How does a helical protein grip the face of a β-sheet? This site mixes aliphatic and aromatic side chains with threonines, arginines and exposed loop backbone, so a binder has to cover greasy surface without stranding polar groups. The target is an Lrp/AsnC family transcriptional regulator from Thermofilum sp., and the binder is an 89-residue minibinder.

Target sequence: MKRYVLAFVLANIRTGMEYDVISEVKKIDGVKEAYITYGAWDAIIRVEVSSLSELDKVVTMIRSIQGVEYTTTLVGV

Starting binder: SEFEKFAKKNQKKIENDPNISEEDKQMINILSGLVREFGDKDLEEKFKELQEKFVNGEGTEEDIKEVFEKLKEKKPNLGKIFLKIFFPQ

All structures and outcomes here are computed, with each verdict resting on a predicted interface and none on an experiment. The binder starts out meeting the target through helices 2 and 5. Each candidate is built on the incumbent, the best design so far, and its changes are kept only if it takes over that role.

## Candidate 1: a ring and an amide

The binder's F38, on helix 2, rests against target W41, while its N77, on helix 5, hydrogen-bonds to the backbone of target T37 and Y38. What does F38->L/N77->G do?

Result: The modelled interface deteriorates. Binder L38 still meets W41, and L78 now joins it, but G77 holds no steady contact and binder E37 loses its hydrogen bond to target T72. The lost polar bonds may outweigh the added packing.

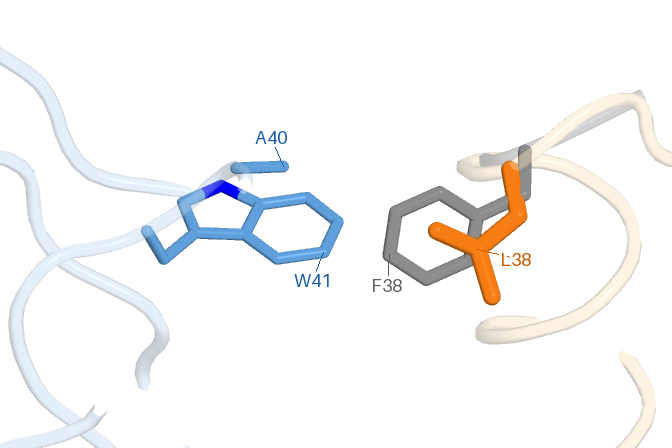
F38->L beside target A40 and W41, with the old side chain gray, the new one orange and target residues blue. These views use one predicted model apiece and draw its polar contacts as dashes; the discussion ignores those that don't recur across predictions.

## Candidate 2: helix 1

Binder E15, on helix 1, only grazes target V77, and binder N77 bonds to the target's backbone. How does E15->V/N77->G fare?

Result: It scores far below the incumbent, and the model cannot place the binder with confidence. Contacts offer no explanation, and neither change can be singled out.

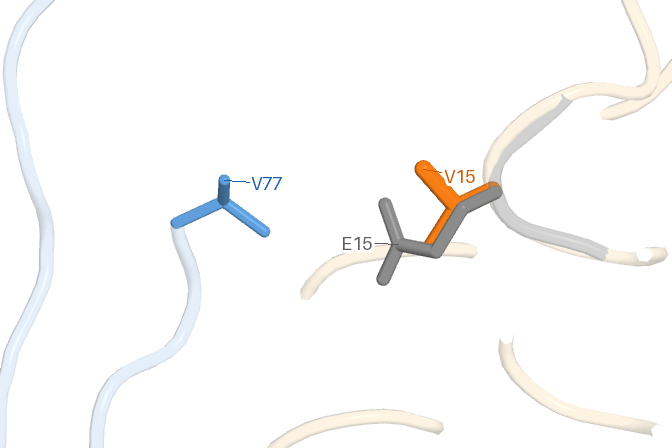
E15->V near target V77, with the variant laid onto the earlier pose.

## Candidate 3: positions 22 and 78

Binder E22, on helix 2, has no steady partner, and L78, on helix 5, sits against target I44. What follows from E22->F/L78->V?

Result: The modelled interface improves, and this becomes the incumbent. F22 packs against target V77, while V78 keeps I44 and adds target T37. The ring plausibly covers nonpolar surface that glutamate left open, though the shorter valine may contribute too.

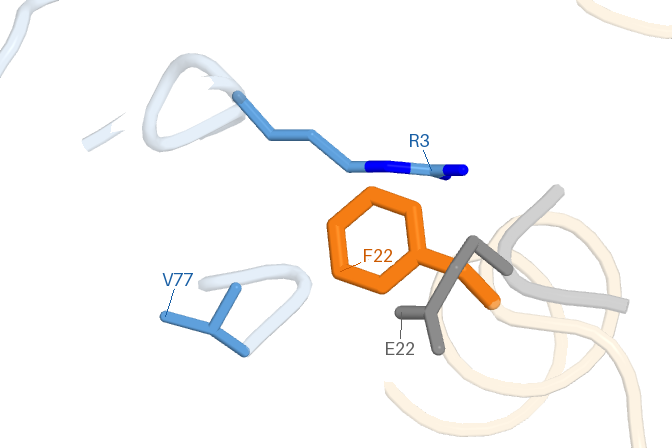
E22->F with target R3 and V77.

## Candidate 4: valine and glycine

In this incumbent, binder E37 on helix 2 lies against target L10 and T72, and binder N77 bonds to the backbone of target T37. What about E37->V/N77->G?

Result: The modelled interaction gets much weaker. Binder V37 keeps L10 and reaches target W41 but leaves T72, and G77 has no steady partner. Removing polar groups from both helices may cost more than valine's packing returns.

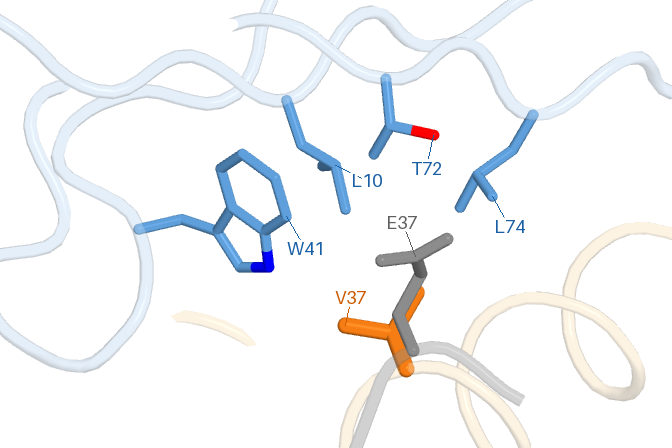
E37->V among target L10, W41, T72 and L74.

## Candidate 5: moving bulk

Binder Q26, on helix 2, touches target L6 and G76, while N77 has its backbone hydrogen bond. Does Q26->A/N77->F help or hurt?

Result: The modelled interface deteriorates sharply. A26 retains G76 but no longer reaches L6, and F77 leans on target Y38 without the bond to T37. Alanine seems too short here, and a phenyl ring cannot replace an amide's hydrogen bond; either could matter.

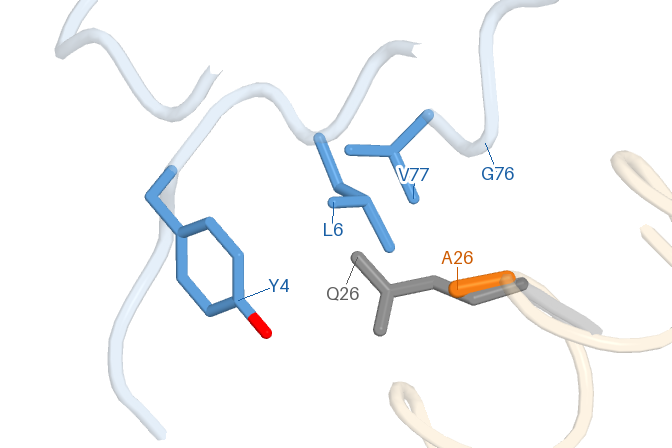
Q26->A with target Y4, L6, G76 and V77.

## Candidate 6: two methionines

Binder E37 contacts target L10 and T72, and I81, on helix 5, contacts target Y35. How do the flexible side chains of E37->M/I81->M compare?

Result: They score far below the incumbent, with no reliable pose. Giving up a charge and a rigid, branched side chain together may loosen the fit, but there are no contacts to check this against.

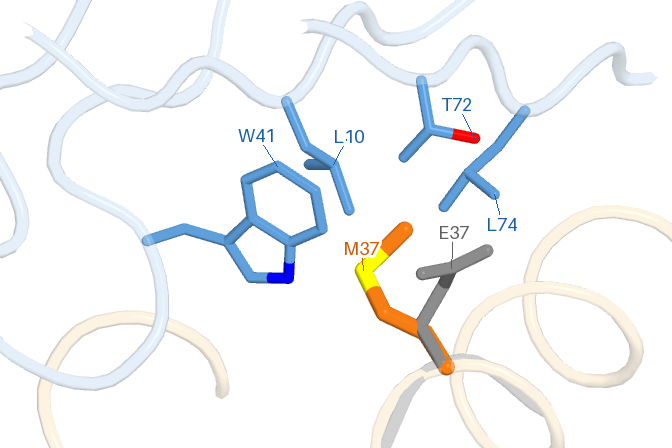
E37->M near target L10, W41, T72 and L74, overlaid on the earlier pose.

## Candidate 7: asparagine and leucine

Binder E37 reaches target L10 and T72, while V78 meets target T37 and I44. What happens with E37->N/V78->L, which restores the original leucine?

Result: The modelled interaction weakens greatly. N37 merely brushes target W41, T72 and L74, L78 keeps only I44, and binder F38 comes away from W41. Polarity alone may be insufficient at 37 without glutamate's reach or charge, although the reversal at 78 could share the blame.

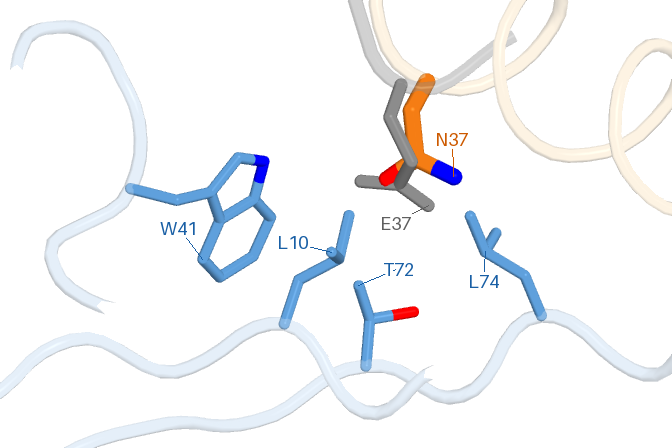
E37->N with target L10, W41, T72 and L74.

## Candidate 8: leucine and serine

Binder F82, on helix 5, presses against target F8 and I44, and E37 against L10 and T72. Where does E37->L/F82->S land?

Result: Far below the incumbent, and without a trustworthy pose. Replacing a ring with a small hydroxyl group probably leaves a gap over the hydrophobic sheet, but the effect of L37 cannot be separated out.

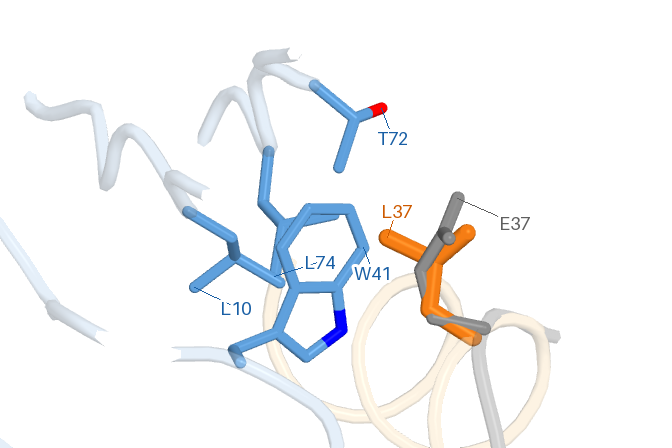
E37->L near target L10, W41, T72 and L74, set on the earlier pose.

## Candidate 9: the amides of helix 2

Binder Q26 touches target L6 and G76, and N29 hydrogen-bonds to the G76 backbone. What do the larger side chains of Q26->R/N29->Y bring?

Result: The modelled interface deteriorates badly. R26 keeps L6 and hydrogen-bonds to target Y4, including its backbone, and Y29 lies on target V75 and V77. However, the bond to G76 is gone and binder I30 loses V75. The new contacts apparently fail to replace the close fit along the target's tail.

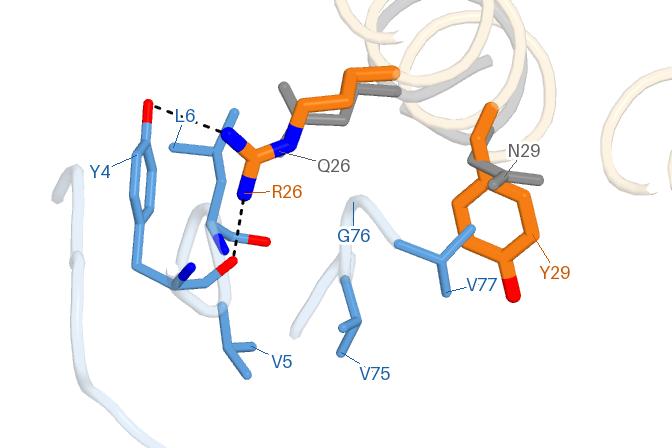
Q26->R/N29->Y with target Y4, L6, V75, G76 and V77.

## Candidate 10: two arginines

Binder L34, on helix 2, covers target L74, while I85, on helix 5, meets target F8 and R46. How is L34->R/I85->R received?

Result: The candidate scores far below the incumbent, and no pose is dependable. A likely reason is the cost of burying charges against hydrophobic residues, perhaps worsened by repulsion from target R46.

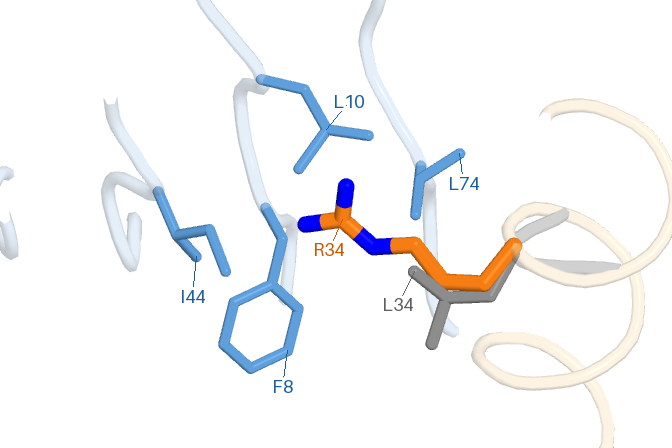
L34->R near target F8, L10, I44 and L74, superposed on the earlier pose.

## Candidate 11: a methyl and an isomer

Binder G33, on helix 2, hardly touches target L74, and I81 rests on target Y35. What comes of G33->A/I81->L?

Result: The modelled interaction gets much weaker, and the binder docks differently. L81 now meets target L10 and L74, while A33 skims L6 and R46. The added methyl may crowd a close approach to the sheet, or leucine's branching may fit poorly.

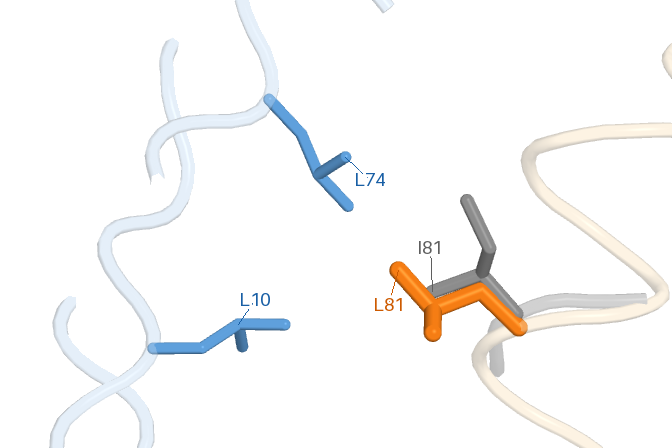
I81->L with target L10 and L74, the old binder laid onto the new pose.

## Candidate 12: valine and tyrosine

Binder I30, on helix 2, spans target F8, L74, V75 and G76, and E37 meets L10 and T72. What is the effect of I30->V/E37->Y?

Result: The modelled interface deteriorates greatly. V30 keeps only F8. Y37 packs and hydrogen-bonds with target W41 but abandons L10 and T72. Valine is probably too short to bridge the strands, and tyrosine's new bond does not rescue the pair.

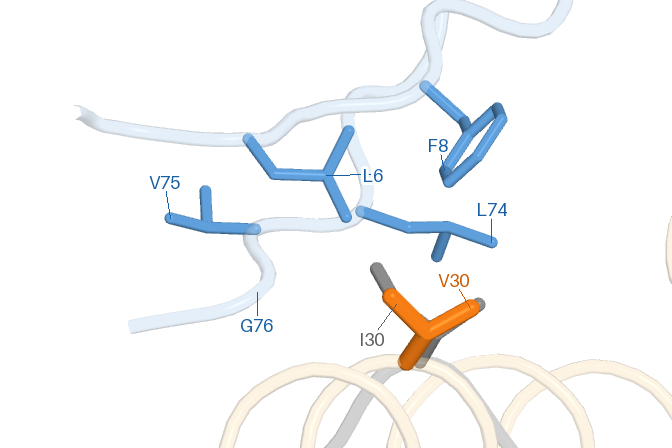
I30->V among target L6, F8, L74, V75 and G76.

## Candidate 13: alanine and lysine

Binder G33 sits just off target L74, and E37 lies on L10 and T72. How does G33->A/E37->K, with its charge reversal, turn out?

Result: It falls far below the incumbent, with the pose left uncertain. Both candidates carrying A33 lose the established docking, which hints at tight space, though lysine may also be responsible here.

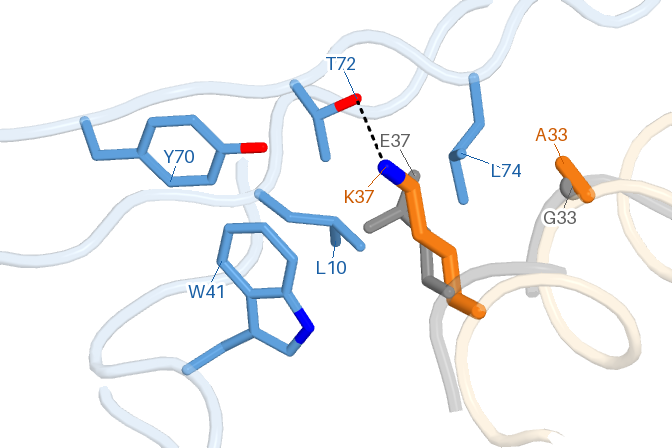
G33->A/E37->K with target L10, W41, Y70, T72 and L74.

## Candidate 14: an earlier pair in a new setting

Binder F38 still rests on target W41, and N77 bonds to the backbone of target T37. What does F38->L/N77->G do now that F22 and V78 are present?

Result: The modelled interaction gets stronger, giving a new incumbent. L38 keeps W41, and binder L34, E37 and V78 now gather around that tryptophan too. G77 only brushes T37, and binder I85 leaves target R46. Smaller side chains may let the helices close around W41. The same pair lost in candidate 1, so its value depends on the surrounding sequence, plausibly on nearby V78.

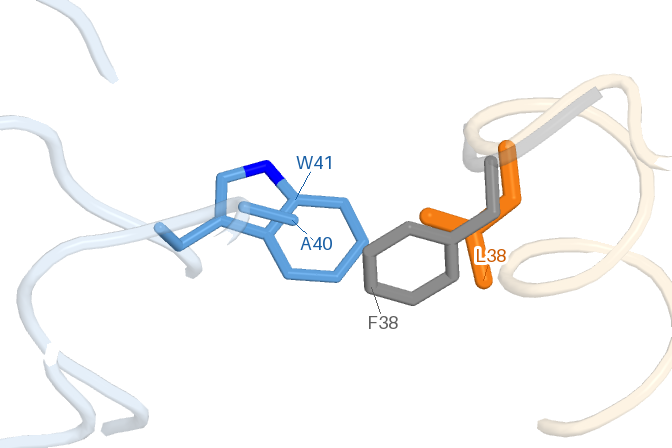
F38->L beside target A40 and W41.

## Candidate 15: positions 30 and 36

Binder I30 bridges target F8 and L74 through G76, while R36, also on helix 2, grazes L74. What about I30->Y/R36->V?

Result: The modelled interface deteriorates steeply. Y30 keeps those partners and bonds to the target L6 backbone, and V36 has no steady contact. Binder E15 and Q26 gain contact with target V77, but Q26 loses L6, and N29 shifts its backbone bond from G76 to V75. The bulky ring may push its neighbours out of register.

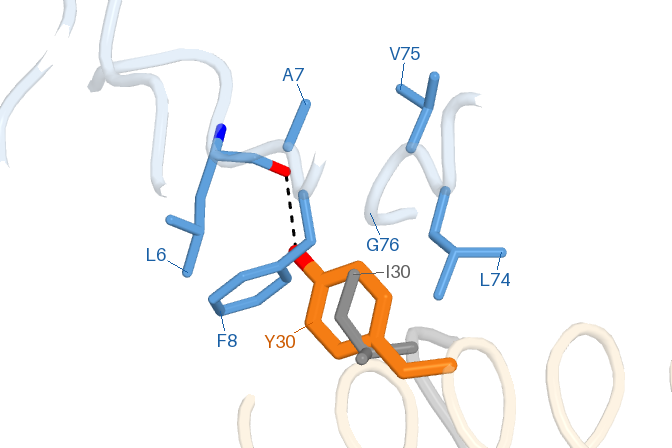
I30->Y with target L6, F8, L74, V75 and G76.

## Candidate 16: moving an acid

Binder E37 now touches target W41 and T72, whereas binder K41, on helix 3, has no steady target contact. How does E37->V/K41->E compare?

Result: It scores below the incumbent. V37 keeps W41 but loses T72, binder L34 slips off W41, and E41 stays clear of the target. As in candidate 4, valine appears unable to reach the threonine.

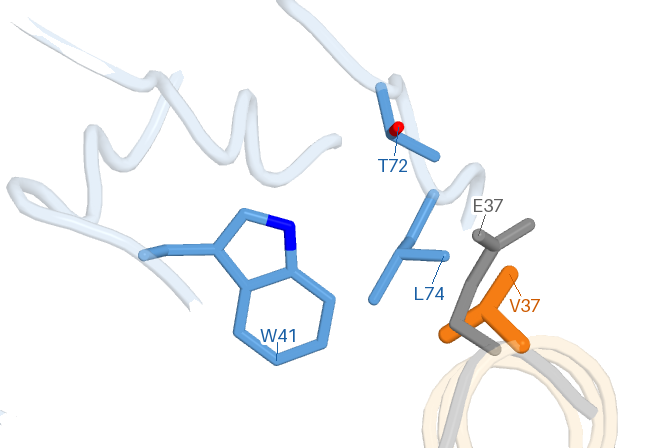
E37->V with target W41, T72 and L74.

## Candidate 17: both ends of helix 2

Binder F22 lies against target R3 and V77, and L38 against target W41. What follows from F22->L/L38->D?

Result: The modelled interaction gets far weaker, and the binder has no convincing placement. Aspartate would put a charge against the tryptophan, and leucine offers less surface than phenylalanine, so both ends may suffer.

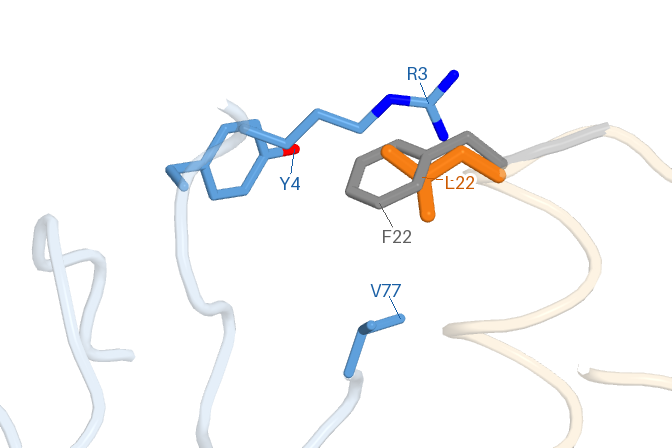
F22->L near target R3, Y4 and V77, placed on the earlier pose.

## Candidate 18: two lysines

Neither binder K41 on helix 3 nor K75, in a loop, touches the target steadily. What does K41->E/K75->H do?

Result: The modelled interface improves, and the candidate becomes the incumbent. The new residues make no steady contact either. Elsewhere, binder Q26 bonds to the target V77 backbone, the G77 backbone bonds to target T37, and K84 packs against target Y35. The effect seems indirect, perhaps through charge or loop shape, and neither change earns the credit alone.

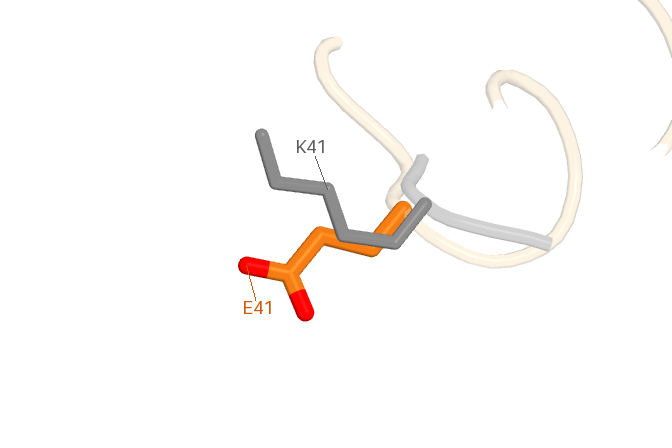
K41->E, with no target residue close enough to be drawn.

## Candidate 19: positions 38 and 81

Binder L38 meets target W41, and I81 nestles among target Y35, T37 and I44. How does L38->M/I81->M fare?

Result: It scores far below the incumbent. M38 scarcely reaches W41, and binder L34 and V78 lose it too. M81 trades T37 for target F8, binder I85 regains R46, and G77 loses its backbone bond. Methionine is hydrophobic, but its unbranched shape seems not to preserve the packing.

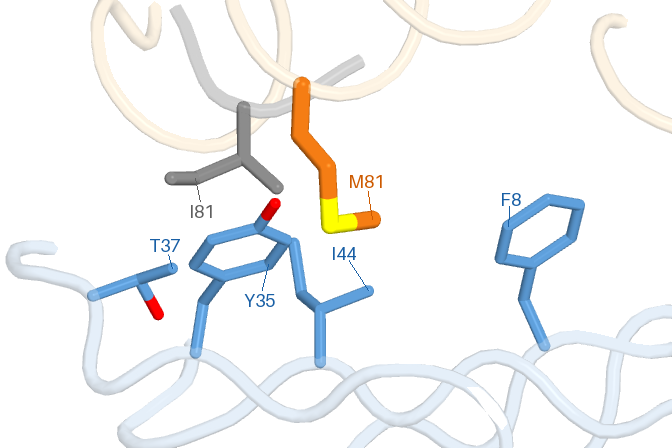
I81->M among target F8, Y35, T37 and I44.

## What this target wants

The best design is candidate 18, which carries E22->F/F38->L/K41->E/K75->H/N77->G/L78->V. It scores far above the start, with a confidently predicted interface.

Final binder: SEFEKFAKKNQKKIENDPNISFEDKQMINILSGLVRELGDEDLEEKFKELQEKFVNGEGTEEDIKEVFEKLKEKHPGVGKIFLKIFFPQ

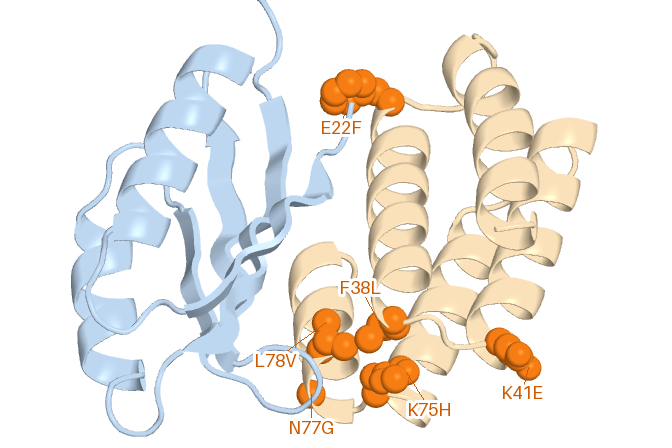
The whole final complex, with the target pale blue, the binder pale orange and side chains that differ from the start as orange spheres.

Since changes come in pairs, preferences at single positions remain inferences. The predictions favor a closely fitted hydrophobic centre: binder I30 over target F8 and L74, L34 over L74 and W41, and I81 over Y35, T37 and I44, with F82, I85 and F86 covering target F8. Around target W41, they favor aliphatic side chains at binder 38 and 78, with glycine at 77 when L38 and V78 accompany it.

At the rim, they favor a ring at binder 22 against target R3 and V77, amides at 26 and 29 that bond to the target's tail backbone, and glutamate at 37 reaching target T72. Every candidate replacing that glutamate scores lower. Away from the contact surface, binder E41 and H75 are favored as a pair.

The predictions argue against charges at binder 34, 38 or 85, a small polar residue at 82, added bulk at 33, and resizing or reshaping the isoleucines at 30 and 81. An extra hydrogen bond is a poor trade in these models when it comes with the loss of the surrounding fit.